# Nanobody substitutions at the interface with a fish-egg lectin-like protein

The target was the fish-egg lectin-like protein of *Synchiropus splendidus*.

Target sequence: MKTAIALLLLSCFLAASHAFRCEEAPRYYGLRQFDAGQGMLVATNRYRTLMLTGTHWSLLSYQRFRHISIGRSGLWATDSSNKLFKMVGSKFLEATGLKLKVVAAGGNDFLMGVRASDNRTVCVRGSSALHYKGVGSVSWVLKTNIMKEISCGQNRCWAVDSSNRVYVMWNINQYCGGTSWVRVTGTSLKSVKVGQDGTVFGVMPNGVVCERRGITNSNPRGSSWREFPMCIAVDRLAYDLGRLWIASKSGLLLECRR

Starting nanobody, numbered sequentially along the chain: EVQLVESGGGLVQPGGSLRLSCAASGFTFSGSIMSWVRQAPGKGLEWVATIPAIIPFTYYVDSVKGRFTISRDNAKKSLYLQMNSLRAEDTAVYYCARLRSLAGRRFREDDIDHRGQGTLVTVSS

Modelled complex:
Amino acid sequence: MKTAIALLLLSCFLAASHAFRCEEAPRYYGLRQFDAGQGMLVATNRYRTLMLTGTHWSLLSYQRFRHISIGRSGLWATDSSNKLFKMVGSKFLEATGLKLKVVAAGGNDFLMGVRASDNRTVCVRGSSALHYKGVGSVSWVLKTNIMKEISCGQNRCWAVDSSNRVYVMWNINQYCGGTSWVRVTGTSLKSVKVGQDGTVFGVMPNGVVCERRGITNSNPRGSSWREFPMCIAVDRLAYDLGRLWIASKSGLLLECRR
Amino acid sequence: EVQLVESGGGLVQPGGSLRLSCAASGFTFSGSIMSWVRQAPGKGLEWVATIPAIIPFTYYVDSVKGRFTISRDNAKKSLYLQMNSLRAEDTAVYYCARLRSLAGRRFREDDIDHRGQGTLVTVSS
């Protein structure tokens, strides 16, 4: 196992000389889910919520969360009962009135989520998200379509549904305006992530990483997908500030740069 | 244009205190990860302390824990380092820095997006 991992990393380094250079991140036992944003990498396992600081994982909370997201409005999480939380001070406090399976905090002044009762997408208004102080509910509106996973950049969100179809919504503002979800063809993705710089990465069902190319203000859907065969079969990824974090099903986590 | 201007350095006796300040301009200060780094004579750059924008935790190199405090005033676009119980080994040029990322790495000069000109702190009898 250690020898096979070392050979795999060497092969990844040689292949990545054309696209990505990768190095192994500190190990995190039982890694379930992670998100990158605001210069941070945050993660959950079965027992803890943690943040990667230098060469160590530092404790953020003893609370157990299924899904965590970091963005301009704060650090948000959902638990196994689909309760929504925000870190206020040093504690995660429940925002009532809305239960979410997935929360996407990467937007400039809004949140997106997948509502637990019906998997419909919801948008939390920017002032409500930003100024939530740990008491009561948030102000939200229902959006179209049923989604499995959502990730947001500044004013655009990308999502995948249960059939791994890909969608984008753009011109999202603090009042949760914007377009409907617009289908993006050319590949199927089990997961999609959007960085603050607008870069979009996805994971195909076979574990291949791809990037959406040709995204501009006049063409927010972009034009094509570029595949990046990685030295591991990727299960999950996160992206922020030029750093691509990829993880295998076994919990091997790599930090990659171009 | 991003600018970071440090001040407050000087000569101090062991056990003394100093407060460093950093005036920031040309970027969204309230959304930025800010840090103090230092360089002792003849040595490489050493990370001292970091204050993220989004979460309320501060982080310190072990040698300064309990003695130094990083803080920020987003309204004044200012970063501070309160240094107490100073020791000779704290002698260095101290730099205010904006970091690209907190996560996933050993500290490297490449993690610094911008830094100022520095302010000299000398701890000597």

All structures and binding changes described here were predicted by computation, not measured.

## Trial 1: P52E/R105A

P52E/R105A was predicted to make the binder far less potent than the starting design and was not kept. Pro52 in CDR2 had grazed target Met40, while Arg105 in CDR3 had lain loosely against target Glu23, Gly54, Thr55 and Glu255. The variant could not be placed reliably on the target. A charge beside the nonpolar methionine may have been costly, but the two substitutions were not tested separately.

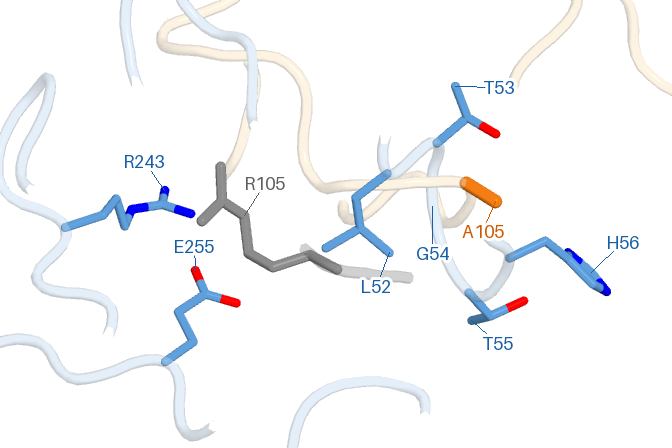
R105A overlaid on the starting pose, with the old side chain in gray, the new one in orange and target residues, including Gly54, Thr55 and Glu255, in blue. Dashes in these pictures mark polar contacts in a single prediction; the discussion ignores those that don't recur across predictions.

## Trial 2: F57T/R100M

Introduced into the starting design, F57T/R100M was a neutral change for predicted binding. Phe57 in CDR2 had rested against target Leu60 and Met87, whereas the smaller threonine only brushed Leu60. CDR3 position 100 stayed in marginal contact with target Gly39 and Leu241, and binder Ala103 lost contact with target Met40. The aromatic ring appeared dispensable here, and the starting design remained the current lead.

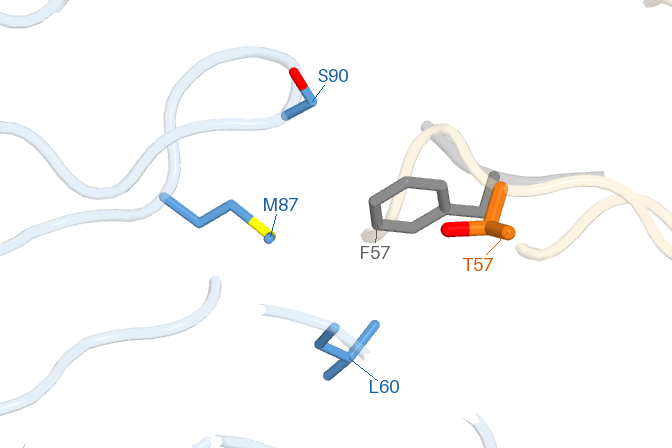
F57T beside target Leu60, Met87 and Ser90.

## Trial 3: F57Y

Computed against the current lead, F57Y was flat for binding. Tyrosine kept the contact with target Leu60, exchanged Met87 for Met51, Thr53 and Ser58, and formed a hydrogen bond to Ser58. That bond may only have repaid the cost of removing water from the polar groups. Phe57 was retained.

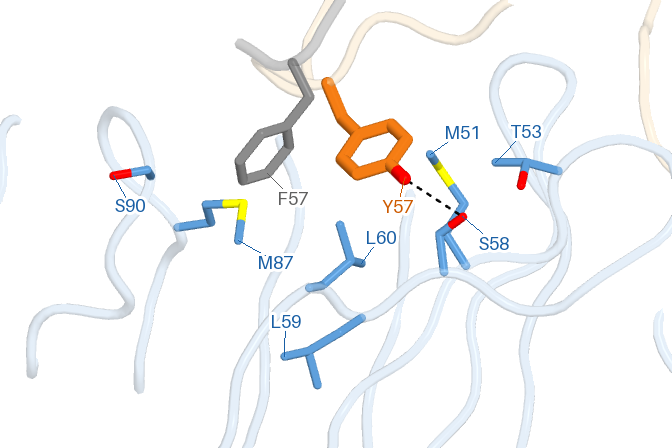
F57Y with target Met51, Thr53, Ser58, Leu60 and Met87.

## Trial 4: I55L

I55L was expected to leave the binder about as potent as the current lead. At this CDR2 position, leucine contacted target Met40 and Leu75 as isoleucine had, suggesting that the hydrophobic patch accepted either branching pattern. Binder Arg105 also gained contacts with target Glu24 and Ala25. The substitution was not carried forward.

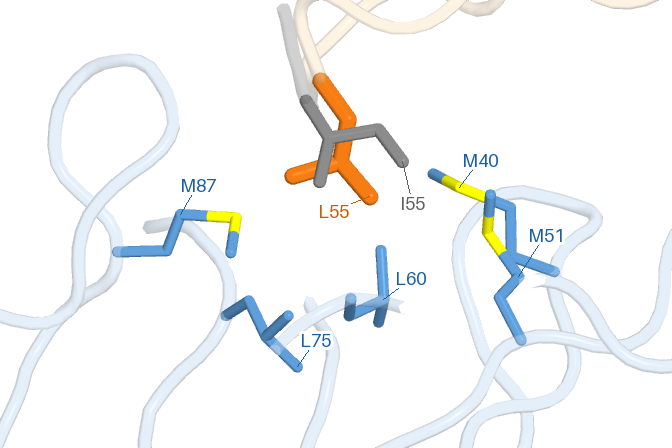
I55L among target Met40, Leu75 and Met87.

## Trial 5: S101Y/R105V

In this binder, the CDR3 pair S101Y/R105V was an improvement for predicted binding and became the current lead. Ser101 had hydrogen-bonded to the backbone of target Gly39. Tyr101 bonded instead to the backbone of target Leu241 and lay against Leu241 and Arg243. Val105 replaced the arginine's loose contacts with closer packing against target Glu23, Ala25 and Glu255, and its backbone bonded to Glu255.

Binder Arg106 also gained a salt bridge with target Glu23, and binder Tyr59 reached target Ser58. CDR3 probably sat more snugly, although neither substitution could be credited alone.

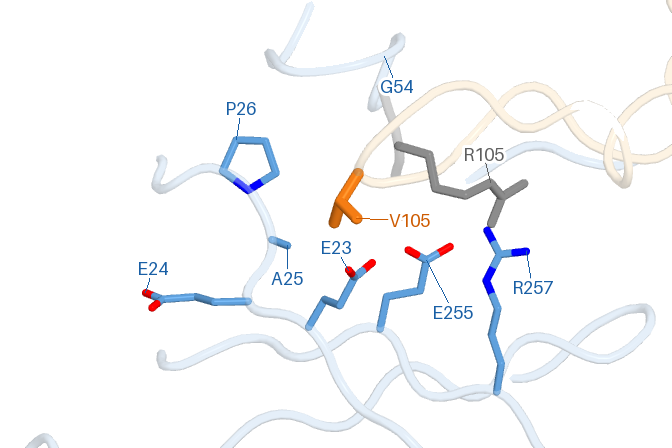
R105V near target Glu23, Ala25 and Glu255.

## Trial 6: R108D/D111Y

Compared with the current lead, R108D/D111Y gave about the same computed binding and was set aside. In CDR3, Arg108 had formed a salt bridge with target Glu23 while lying against the like-charged Arg257, and Asp111 had paired with target Arg243 and Arg257. Asp108 made no lasting contact, and Tyr111 only skimmed target Arg243. Relief of repulsion may have offset the lost salt bridges, or these may have contributed little.

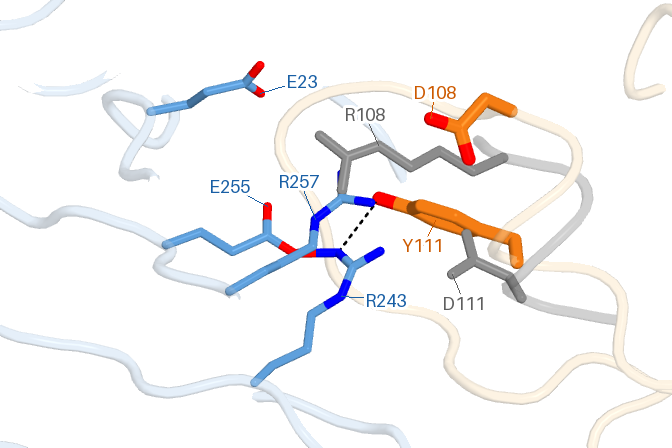
R108D/D111Y with target Glu23, Arg243, Glu255 and Arg257.

## Trial 7: I55W/A103Y

I55W/A103Y rendered the modelled binder far less potent than the current lead and was dropped. Trp55 kept most of isoleucine's hydrophobic partners, exchanging target Met51 for Ile70. The change in CDR3 was greater. Ala103 had nestled against target Met40 and Leu41, with its backbone bonded to Gly39 and Arg243, whereas Tyr103 contacted only target Gly54. Binder Tyr101 also lost its bond to target Leu241. This suggested that the bulky ring at 103 displaced the loop, though tryptophan may have contributed.

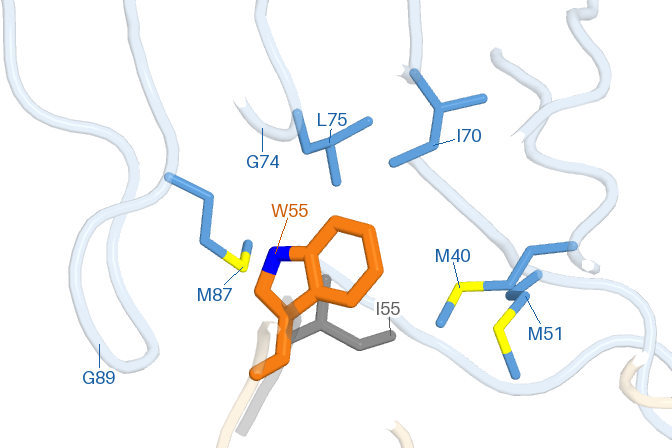
I55W among target Met40, Met51, Ile70, Leu75 and Met87.

## Trial 8: P56N

Introduced into CDR2, P56N was neutral for predicted binding and was not adopted. Proline had touched target Gly89 and Ser90, and asparagine kept only Gly89. Neighbouring binder Phe57 shifted from target Met87 and Ser90 to Met51 and Ser58. The loop apparently did not depend on proline's rigidity.

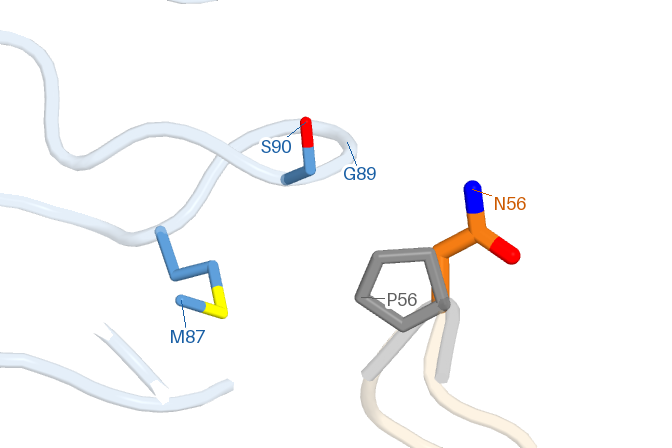
P56N beside target Met87, Gly89 and Ser90.

## Trial 9: Y59N/L102I

The computed outcome for Y59N/L102I was flat, leaving the current lead unchanged. Tyr59 in CDR2 had covered target Met51, Thr53 and Ser58, while the shorter asparagine reached only Thr53. In CDR3, Ile102 lost leucine's contact with target Met51 but kept Met40 and the backbone-to-backbone hydrogen bond with Gly39. The lost side-chain contacts seemed to matter little.

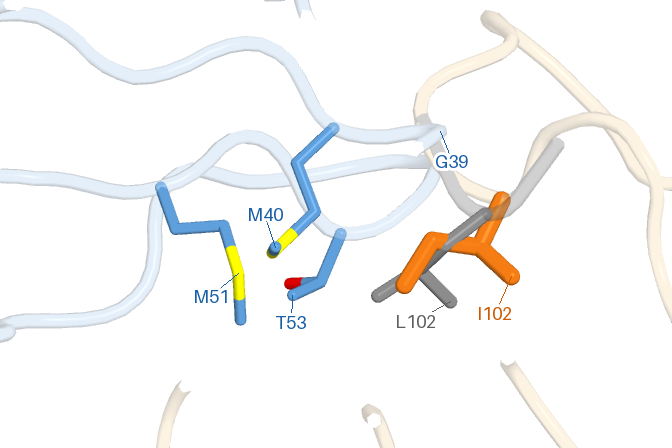
L102I with target Gly39, Met40, Met51 and Thr53.

## Trial 10: I33N/L102A

I33N/L102A was predicted to make the binder more potent, and the variant became the current lead. Ile33 in CDR1 had leaned on target Gly39, whereas the amide of Asn33 hydrogen-bonded to the backbone of target Gln38. Ala102 gave up leucine's contacts with target Met40 and Met51 but preserved the backbone bond to Gly39.

Binder Pro52 now settled against target Met40, and binder Phe57 moved from target Met87 and Ser90 to Met51 and Ser58. The new polar bond, the room freed by alanine, or both may have helped.

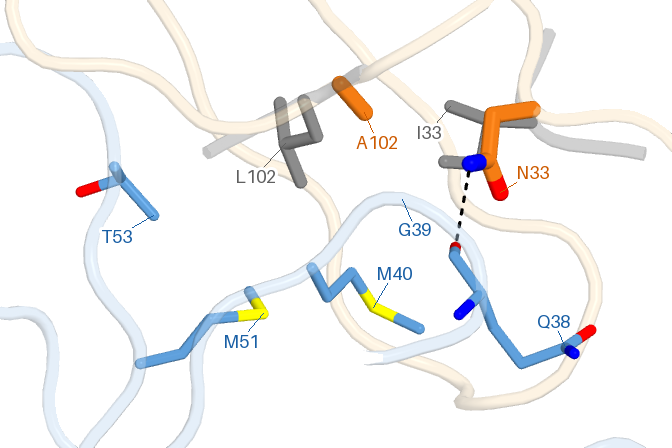
I33N/L102A near target Gln38, Gly39, Met40 and Met51.

## Trial 11: I54H

In this binder, I54H was a setback for predicted binding, so isoleucine was retained. Ile54 in CDR2 had fitted among target Gln38, Met40, Ile70 and Gly74. Histidine touched and hydrogen-bonded to Gln38 but lost the other partners, and binder Ile55 lost target Met87. The polar ring probably suited this largely nonpolar site less well than an aliphatic side chain.

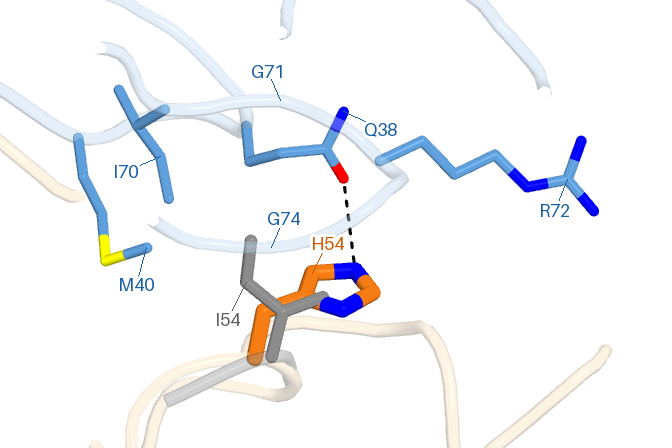
I54H among target Gln38, Met40, Ile70 and Gly74.

## Trial 12: P52V

Computed against the current lead, P52V was positive for binding and was carried forward. Valine contacted target Met40 as proline had, so its own contacts did not explain the gain. Elsewhere, binder Phe57 and Ala103 reached target Thr53, and binder Tyr101 reached target Arg257. Binder Ile54 lost target Gln38 and Ile70, and binder Ile55 lost target Met51. Removing the proline ring may have let the loops resettle while keeping position 52 nonpolar.

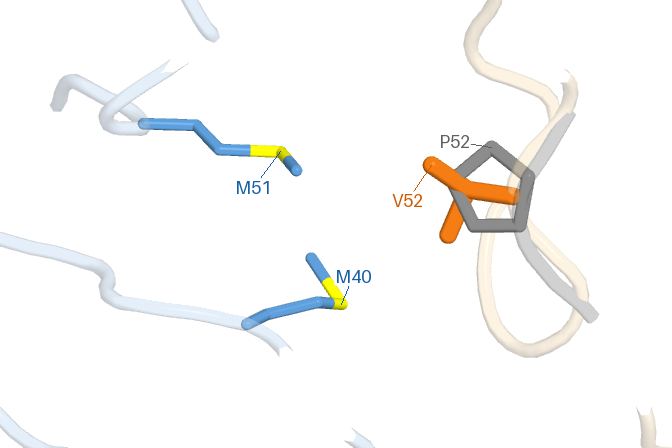
P52V beside target Met40 and Met51.

## Trial 13: P56H

P56H was expected to leave potency about equal to that of the current lead and was not kept. Histidine made only glancing contact with target Gly89, where proline had sat closely, and binder Ile54 regained target Ile70. As with asparagine, the result suggested a tolerant position.

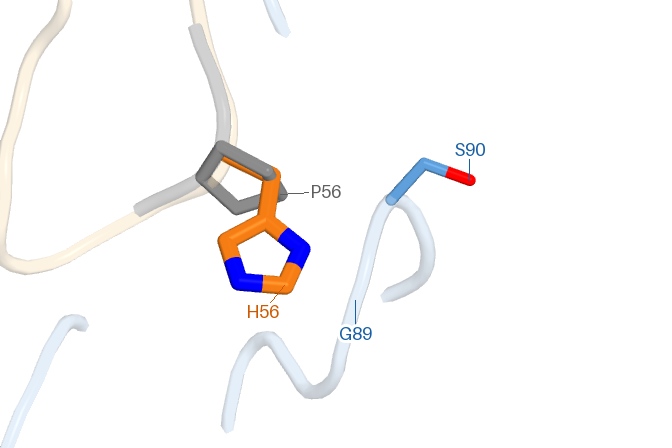
P56H near target Gly89 and Ser90.

## Trial 14: V105Y

Introduced into the current lead, V105Y was a setback for modelled binding and was discarded. Val105 had fitted against target Glu23, Ala25, Trp245 and Glu255. Tyrosine lost Glu23 and Trp245, extended to target Pro26, Leu52 and Gly54, and hydrogen-bonded to the backbone of Glu24. Binder Tyr101 gained target Trp245 but lost its bond to Leu241 and its contact with Arg257, while binder Ala103 lost target Thr53. The larger ring seemed to gain its contacts at the expense of the neighbouring CDR3 residues.

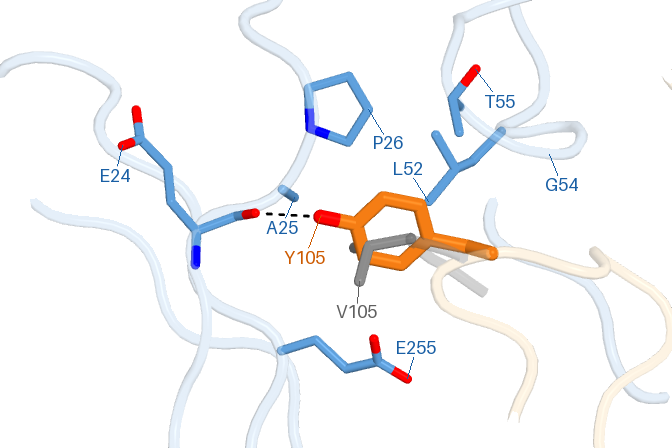
V105Y with target Glu24, Ala25, Pro26, Leu52, Gly54 and Glu255.

## I33N/P52V/S101Y/L102A/R105V combined

The best design overall carried the substitutions from trials 5, 10 and 12. It was predicted to bind far better than the starting design, and its interface was modelled with confidence.

Final sequence: EVQLVESGGGLVQPGGSLRLSCAASGFTFSGSNMSWVRQAPGKGLEWVATIVAIIPFTYYVDSVKGRFTISRDNAKKSLYLQMNSLRAEDTAVYYCARLRYAAGVRFREDDIDHRGQGTLVTVSS

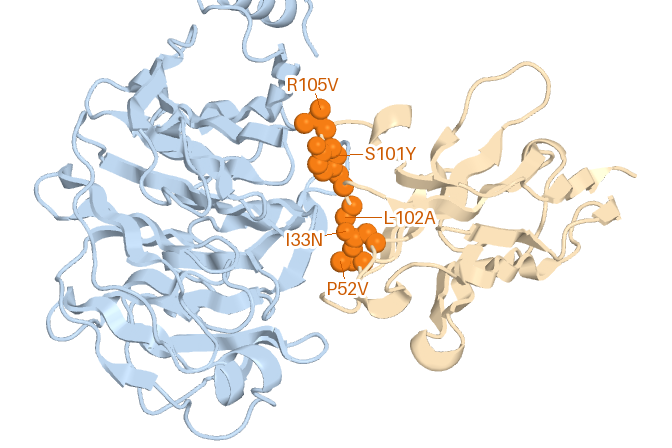
The final complex, with the target in pale blue, the binder in pale orange and the side chains that differ from the start as orange spheres.

The predictions favored aliphatic side chains in CDR2: Val52 against target Met40, Ile54 against target Arg72 and Gly74, and isoleucine or leucine at 55 against target Met40 and Leu75. In CDR1 they favored Asn33, bonded to the backbone of target Gln38, together with a small Ala102 in CDR3 that kept the backbone bond to target Gly39. They also favored the pair of Tyr101, bonded to the backbone of target Leu241, and a compact Val105 beside target Ala25 and Trp245. Alanine remained the safer choice at 103.

Binder positions 56, 57, 59 and 100 tolerated the replacements tried, as did 108 and 111 when changed together. The predictions argued against histidine at 54 and tyrosine at 105, where a new hydrogen bond did not make up for lost contacts. They argued most strongly against the pairs P52E/R105A and I55W/A103Y, suggesting that a binder should avoid bringing charge or extra bulk close to target Met40.